The target is an HTH arsR-type domain-containing protein from Thermoprotei.

Target sequence: MPSKILSISDALGNPLRRKIFLKILEQPGISLRGLARELEIGMGNLASHILILERVGLIEEIRDGTRVKLYANHNVLVNNKSG

Starting nanobody sequence: QVQLVESGGGLVQAGGSLRLSCAVSGRSVRDMTVGWFRQAPGKEREFVATILNIYNPTLYADSVKGRFTISRDTAKNMVFLQMNSLKIEDTALYYCAVAGGKYYPSIRSEEAYDYWGQGTQVTVSS

Here is the predicted structure of the unmutated complex.
Amino acid sequence: MPSKILSISDALGNPLRRKIFLKILEQPGISLRGLARELEIGMGNLASHILILERVGLIEEIRDGTRVKLYANHNVLVNNKSG
Amino acid sequence: QVQLVESGGGLVQAGGSLRLSCAVSGRSVRDMTVGWFRQAPGKEREFVATILNIYNPTLYADSVKGRFTISRDTAKNMVFLQMNSLKIEDTALYYCAVAGGKYYPSIRSEEAYDYWGQGTQVTVSS
């Protein structure tokens, strides 16, 4: 394998991560707990995928009190090119 | 500049099918997230479907899920909306639109889209 650098394409190659990203695109500000509930997966499983999506810049977490809210970066939707 | 031209609208009986086309010029459709919206007379424009530029995931309004299919043809530089099992309530002016890079609007909201076509009329009769 020539590289271990995680790209946006690699992050969205996983079907579950695509589903997660799509849900956040649909519902900006969805809570981490709410998203786990809607997808019927454990919070730990979701958190590991969220970390990957954050690392590549596709989503951001914003803490609002005891809740974590999720937002998607729409720049990927208009610019496919990697830098 | 991106320009969009819809076609394929017309009069169709309930239960029938139509395929709408969105011809794109100015940029390759491969790199675009493209949506379809519709507006019935006297109503707000509403989300129908979108296809994202990465891996072509698709989203549909609940009212059309299972009946409509959005697809991309990069060779023709077009996006299509295949509409099956049409109902009278599907009567509307249908627009295609290209998503912008805005951070906050839901992808289901027209606010997420920067470029719009002029629309093609679909009329479903009983």

All structures and effects on binding described here are computed rather than measured, and they may be mistaken.

## Variant 1: Met32His

Met32His, in the binder's CDR1, is disfavored by the calculation. The methionine only grazes target Leu77, and the histidine variant cannot be placed reliably on the target. So marginal a contact does not explain the loss. The starting design remains the running best.

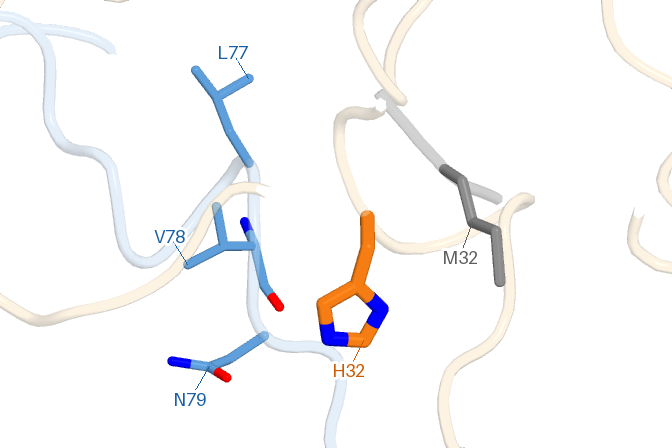
Met32His near target Leu77, Val78 and Asn79, with the old side chain in gray, the new one in orange and target residues in blue. Each close-up shows one of several predicted models, with close polar atoms joined by dashes; the text follows the consensus of the predictions, so the two can differ.

## Variant 2: Leu52Pro/Tyr55Phe

With Leu52Pro/Tyr55Phe in CDR2, predicted binding is much weaker. Binder Leu52 rests against target Leu22 and Leu77, while binder Tyr55 hydrogen-bonds to target Ser9 and lies along Leu12, Gly13 and Arg18. The variant has no dependable binding geometry. Proline restricts the backbone and phenylalanine lacks the tyrosine hydroxyl, so either mutation could contribute.

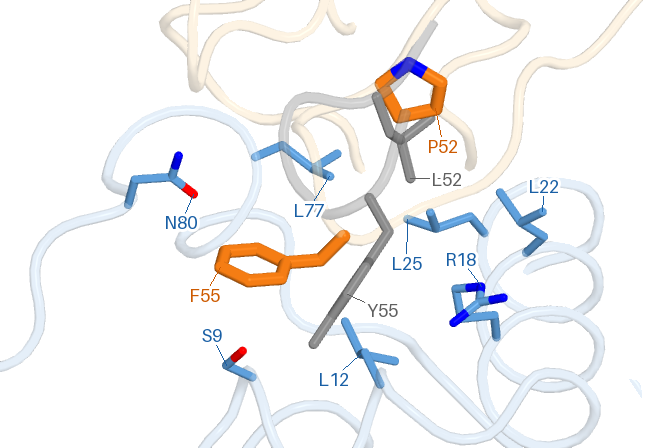
Leu52Pro/Tyr55Phe laid onto the earlier pose, with target residues including Ser9, Leu22 and Leu77.

## Variant 3: Ser106Gly

The CDR3 mutation Ser106Gly is computed to be unfavorable. The serine hydrogen-bonds to the backbone of target Glu26 and sits against target Pro28; with glycine, the binder's placement becomes uncertain. Removing the side chain probably sacrifices these contacts and may also loosen the loop.

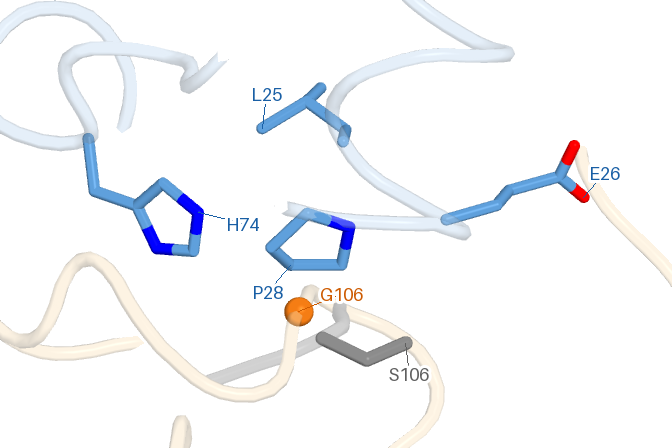
Ser106Gly laid onto the earlier pose, beside target Leu25, Glu26, Pro28 and His74.

## Variant 4: Tyr104Phe/Pro105Asp

Tyr104Phe/Pro105Asp, in CDR3, leaves predicted binding about the same and is not kept. Where the tyrosine only brushes target Pro28, the phenylalanine settles against target Ile62 and Tyr71. However, binder position 105 loses its backbone hydrogen bond to target His74, and binder Tyr55 loses a hydrogen bond to target Ser9. The gains and losses may cancel.

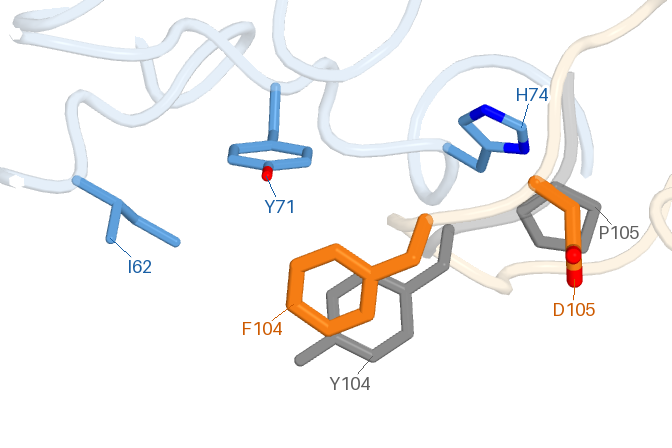
Tyr104Phe/Pro105Asp with target Ile62, Tyr71 and His74.

## Variant 5: Ser106His

Ser106His weakens the modelled interaction. The serine's contacts with target Glu26 and Pro28 give way to a complex too uncertain to interpret. Since both glycine and the bulkier histidine are disfavored, this site seems to suit a small side chain that can form a hydrogen bond.

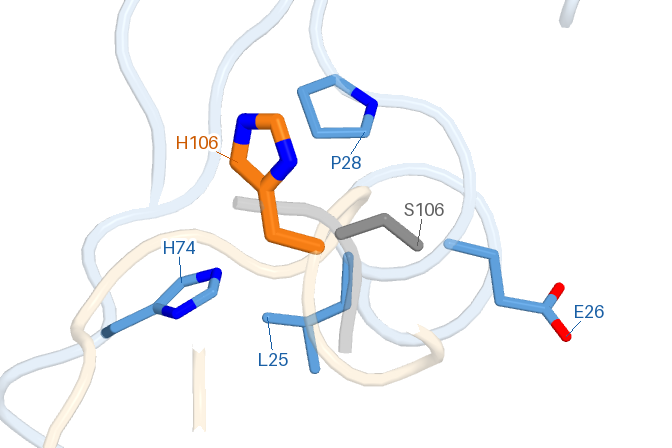
Ser106His superimposed on the earlier pose, near target Glu26 and Pro28.

## Variant 6: Leu52Ile

Leu52Ile is computed to be roughly neutral and is not carried forward. The side chain trades contact with target Leu22 and Leu77 for target Leu25, while binder Thr33 and Asn53 lose hydrogen bonds to the target backbone at Leu77 and Val76, respectively. This leucine-rich surface apparently tolerates a differently branched aliphatic residue.

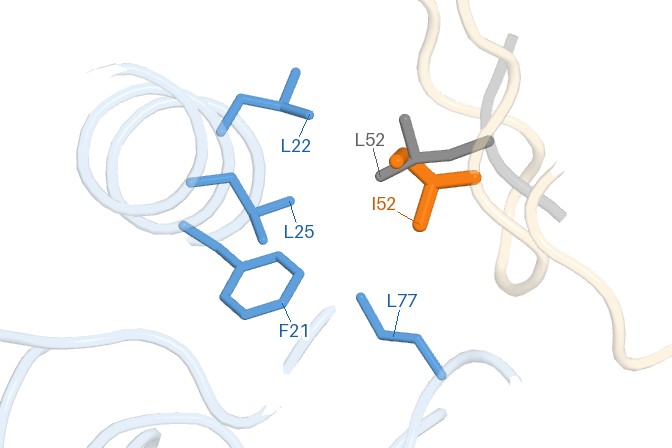
Leu52Ile among target Phe21, Leu22, Leu25 and Leu77.

## Variant 7: Ile107Val

With Ile107Val in CDR3, the modelled interface deteriorates sharply. The isoleucine makes a backbone-to-backbone hydrogen bond with target Leu25 and nestles against target Leu25 and Glu26. No reliable arrangement emerges for the valine variant. Valine is only one carbon smaller, which suggests that a close side-chain fit matters here.

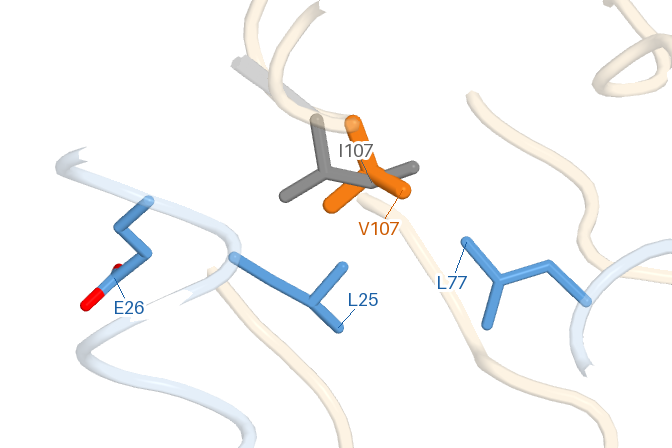
Ile107Val laid onto the earlier pose, with target Leu25, Glu26 and Leu77.

## Variant 8: Pro57Leu

With Pro57Leu in CDR2, predicted binding is much stronger. Proline contacts target Leu22 alone, whereas leucine spans Arg18, Phe21 and Leu22 on the target helix. The longer hydrophobic side chain probably covers this patch more fully.

Other contacts shift too. Binder Ile54 reaches target Leu77, binder Tyr104 hydrogen-bonds to target Glu60, and binder Pro105 meets target His74. Binder Leu52 leaves target Leu22, and binder Tyr55 gives up a hydrogen bond to target Ser9, which therefore seems dispensable. This variant becomes the running best.

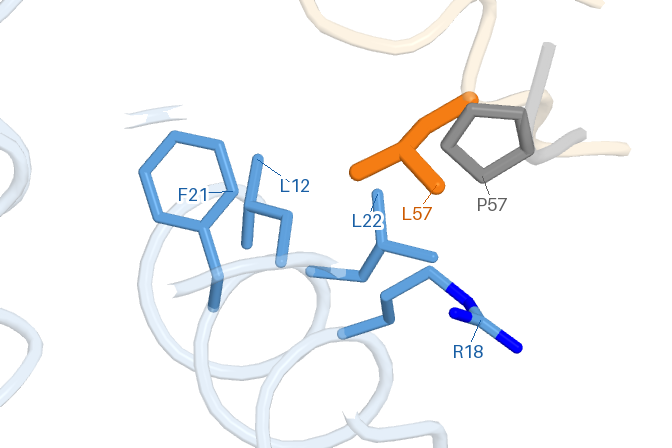
Pro57Leu with target Leu12, Arg18, Phe21 and Leu22.

## Variant 9: Gly101Pro/Tyr104Phe

The CDR3 pair Gly101Pro/Tyr104Phe is disfavored by the calculation relative to the new running best. Binder position 101 stays at the fringe of target Val78. Position 104 loses its hydrogen bond to target Glu60 and its packing against target Ile62, Tyr71 and Ala72, and only skims target His74. Binder Ile54 gains target Phe21, while binder Pro105 slips off His74. The lost contacts cannot be separated here from any backbone effect of the new proline.

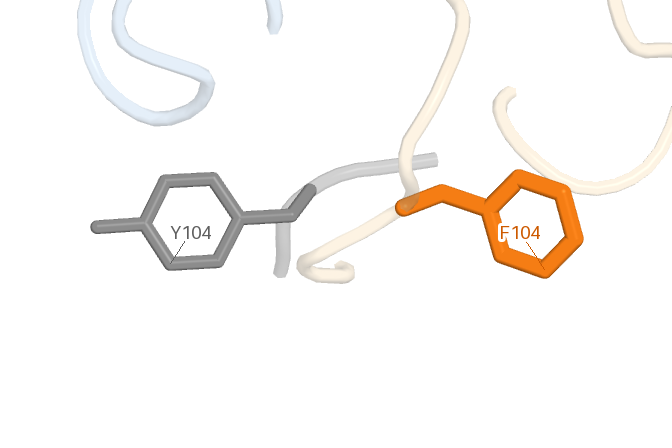
Tyr104Phe, with the old binder laid onto the new pose and no target residue close enough to be drawn.

## Variant 10: Tyr104Gly

Tyr104Gly makes little difference to predicted binding and is not kept. Glycine gives up the tyrosine's contacts with target Glu60, Ile62, Tyr71 and Ala72. Its neighbors may compensate, as binder Tyr103 now meets target Tyr71, and binder Ser106 and Ile107 close in on target Glu26. The tyrosine thus appears replaceable, so its loss alone is unlikely to explain the preceding result.

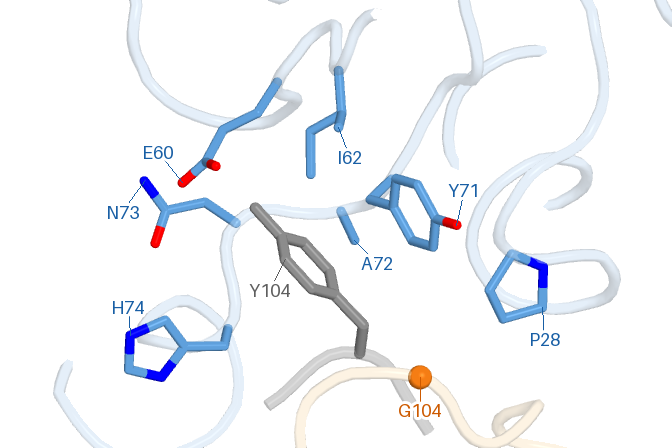
Tyr104Gly with target residues including Pro28, Glu60, Ile62 and Tyr71.

## Variant 11: Ile107Val

Ile107Val, now made in the design carrying Leu57, again makes the modelled interaction much weaker. Valine contacts target Leu25 and Leu77, but the backbone hydrogen bond to Leu25 is gone. Binder Asn53 loses its hydrogen bond to target Leu77, and binder Ile54 and Asp31 lose packing against target Leu77 and Asn80, respectively. Isoleucine may hold the loop in a position on which other contacts depend.

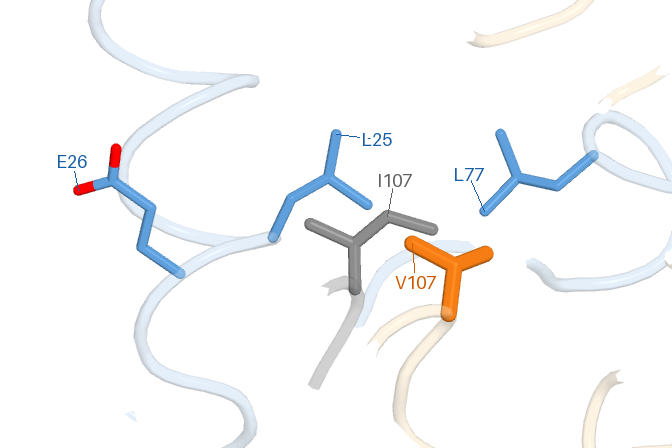
Ile107Val beside target Leu25, Glu26 and Leu77.

## Variant 12: Thr58Tyr

Thr58Tyr, in CDR2, is computed to be unfavorable. Both residues make only glancing contact with target Leu22, but in the variant binder Tyr55 loses its packing against target Arg18, as does binder Pro105 against target His74. The large ring adds no direct contact and may disturb the interface indirectly.

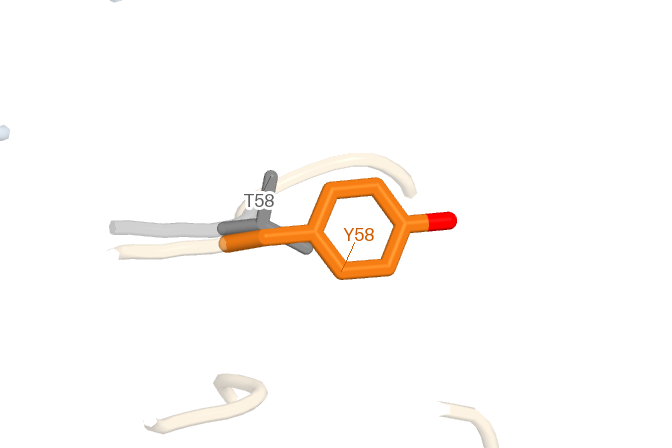
Thr58Tyr, with no target residue near enough to be drawn.

## Variant 13: Tyr104Arg

With Tyr104Arg, the modelled interface improves. The tyrosine's hydrogen bond to target Glu60 is replaced by a salt bridge, and contact with target Tyr71 persists, although packing against target Ile62 and Ala72 is lost. Given that glycine is about as good as tyrosine here, the benefit probably comes from pairing a positive charge with the glutamate. Arg104 joins Leu57 in the running best.

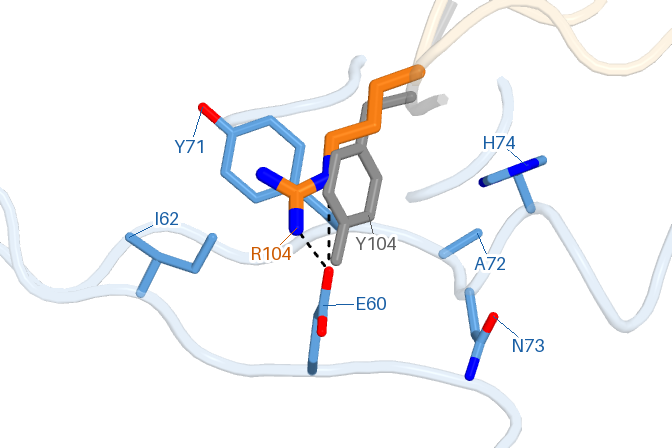
Tyr104Arg with target residues including Glu60, Ile62 and Tyr71.

## Variant 14: Gly101Ser

Gly101Ser leaves the modelled interaction essentially unchanged. Glycine lies at the edge of target His74 and Val78; serine makes fuller contact with Val78, and the backbone of binder Pro105 gains a hydrogen bond to His74. These additions bring no clear advantage, and the mutation is not retained.

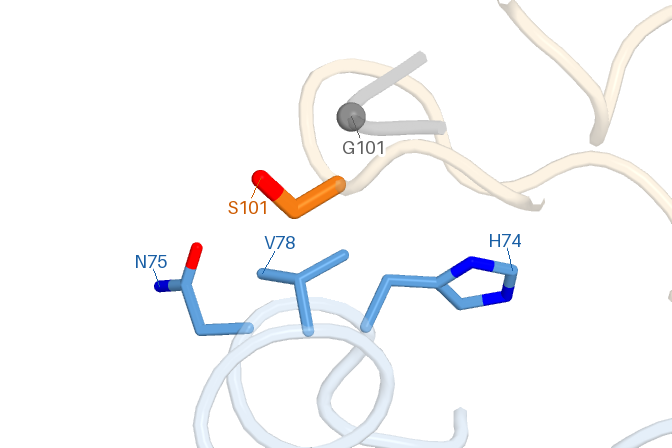
Gly101Ser near target His74, Asn75 and Val78.

## Variant 15: Ala99Tyr/Pro105Leu

Ala99Tyr/Pro105Leu, in CDR3, is favored by the calculation. Alanine scarcely reaches target Val78, whereas tyrosine hydrogen-bonds to target His74 and lies against His74, Leu77 and Val78. A ring with a polar tip suits this partly polar, partly hydrophobic surface. Binder Ile54 and Tyr55 also gain contact with target Leu12 and Gly13, respectively.

Binder Leu105, like the proline before it, makes only light contact near target Leu25 and Pro28. The contacts point toward the tyrosine, but neither mutation is tested alone, so the gain belongs to the pair. Both enter the running best.

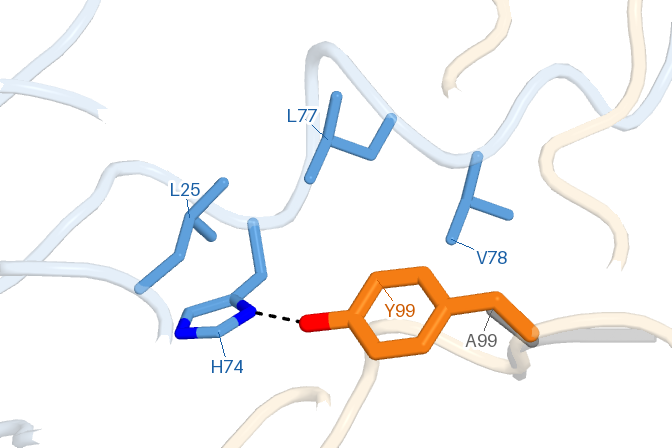
Ala99Tyr with target Leu25, His74, Leu77 and Val78.

## Variant 16: Leu57Asn

Leu57Asn makes predicted binding far weaker. The leucine covers target Arg18, Phe21 and Leu22, while the asparagine variant has no trustworthy placement. Asparagine is similar in size but polar, which supports the inference that this patch rewards a hydrophobic side chain.

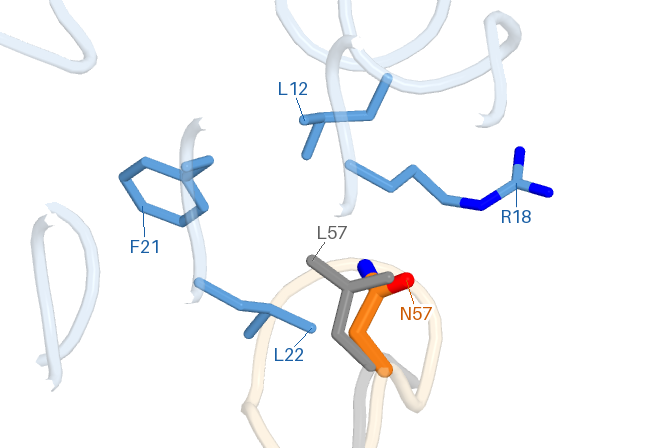
Leu57Asn laid onto the earlier pose, with target Leu12, Arg18, Phe21 and Leu22.

## Variant 17: Asp31Asn/Gly100Phe

Asp31Asn/Gly100Phe, in CDR1 and CDR3, is computed to be about neutral and is not adopted. Binder position 31 grazes target Asn79 with or without its charge. At binder position 100, glycine skims target Val78, and even phenylalanine only brushes His74 and Val78. Both positions appear peripheral.

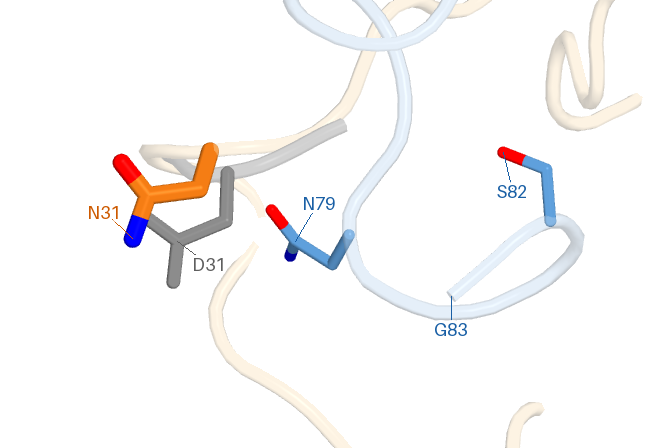
Asp31Asn near target Asn79, Ser82 and Gly83.

## The final design

The overall best is variant 15, which carries Pro57Leu/Ala99Tyr/Tyr104Arg/Pro105Leu. Its predicted binding is much stronger than that of the starting nanobody, and its interface is modelled with confidence.

Final sequence: QVQLVESGGGLVQAGGSLRLSCAVSGRSVRDMTVGWFRQAPGKEREFVATILNIYNLTLYADSVKGRFTISRDTAKNMVFLQMNSLKIEDTALYYCAVYGGKYRLSIRSEEAYDYWGQGTQVTVSS

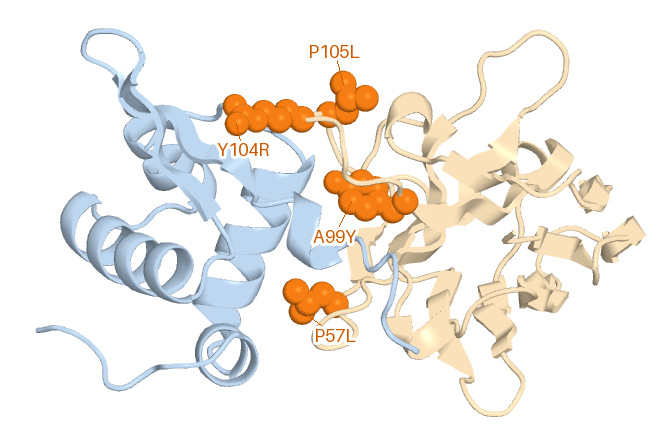
The final complex, with the target in pale blue, the binder in pale orange and the side chains that differ from the start as orange spheres.

## What the target wants from a binder

The predictions favor hydrophobic coverage of target Leu12, Phe21, Leu22 and Leu77 by CDR2. Leucine at binder position 57 has the clearest support, and binder Leu52, Ile54, Tyr55 and Leu59 complete the surface. Beside them, binder Thr33 and Asn53 supply hydrogen bonds to the target backbone at Leu77 and Val76.

In CDR3, the calculations favor a small hydrogen-bonding serine at 106 and isoleucine at 107 against target Leu25 and Glu26, with binder Arg108 forming a salt bridge to that glutamate. Tyrosine at 99, introduced together with leucine at 105, covers target His74, Leu77 and Val78. Arginine is favored at 104, although its salt bridge to target Glu60 is not among the final model's main contacts.

The predictions argue against a polar residue such as asparagine at binder position 57, valine at 107, and glycine or histidine at 106. They also disfavor Met32His, Thr58Tyr and both pairs that introduce a proline, Leu52Pro/Tyr55Phe and Gly101Pro/Tyr104Phe. Even a conservative mutation, or one at a position that hardly meets the target, can weaken predicted binding.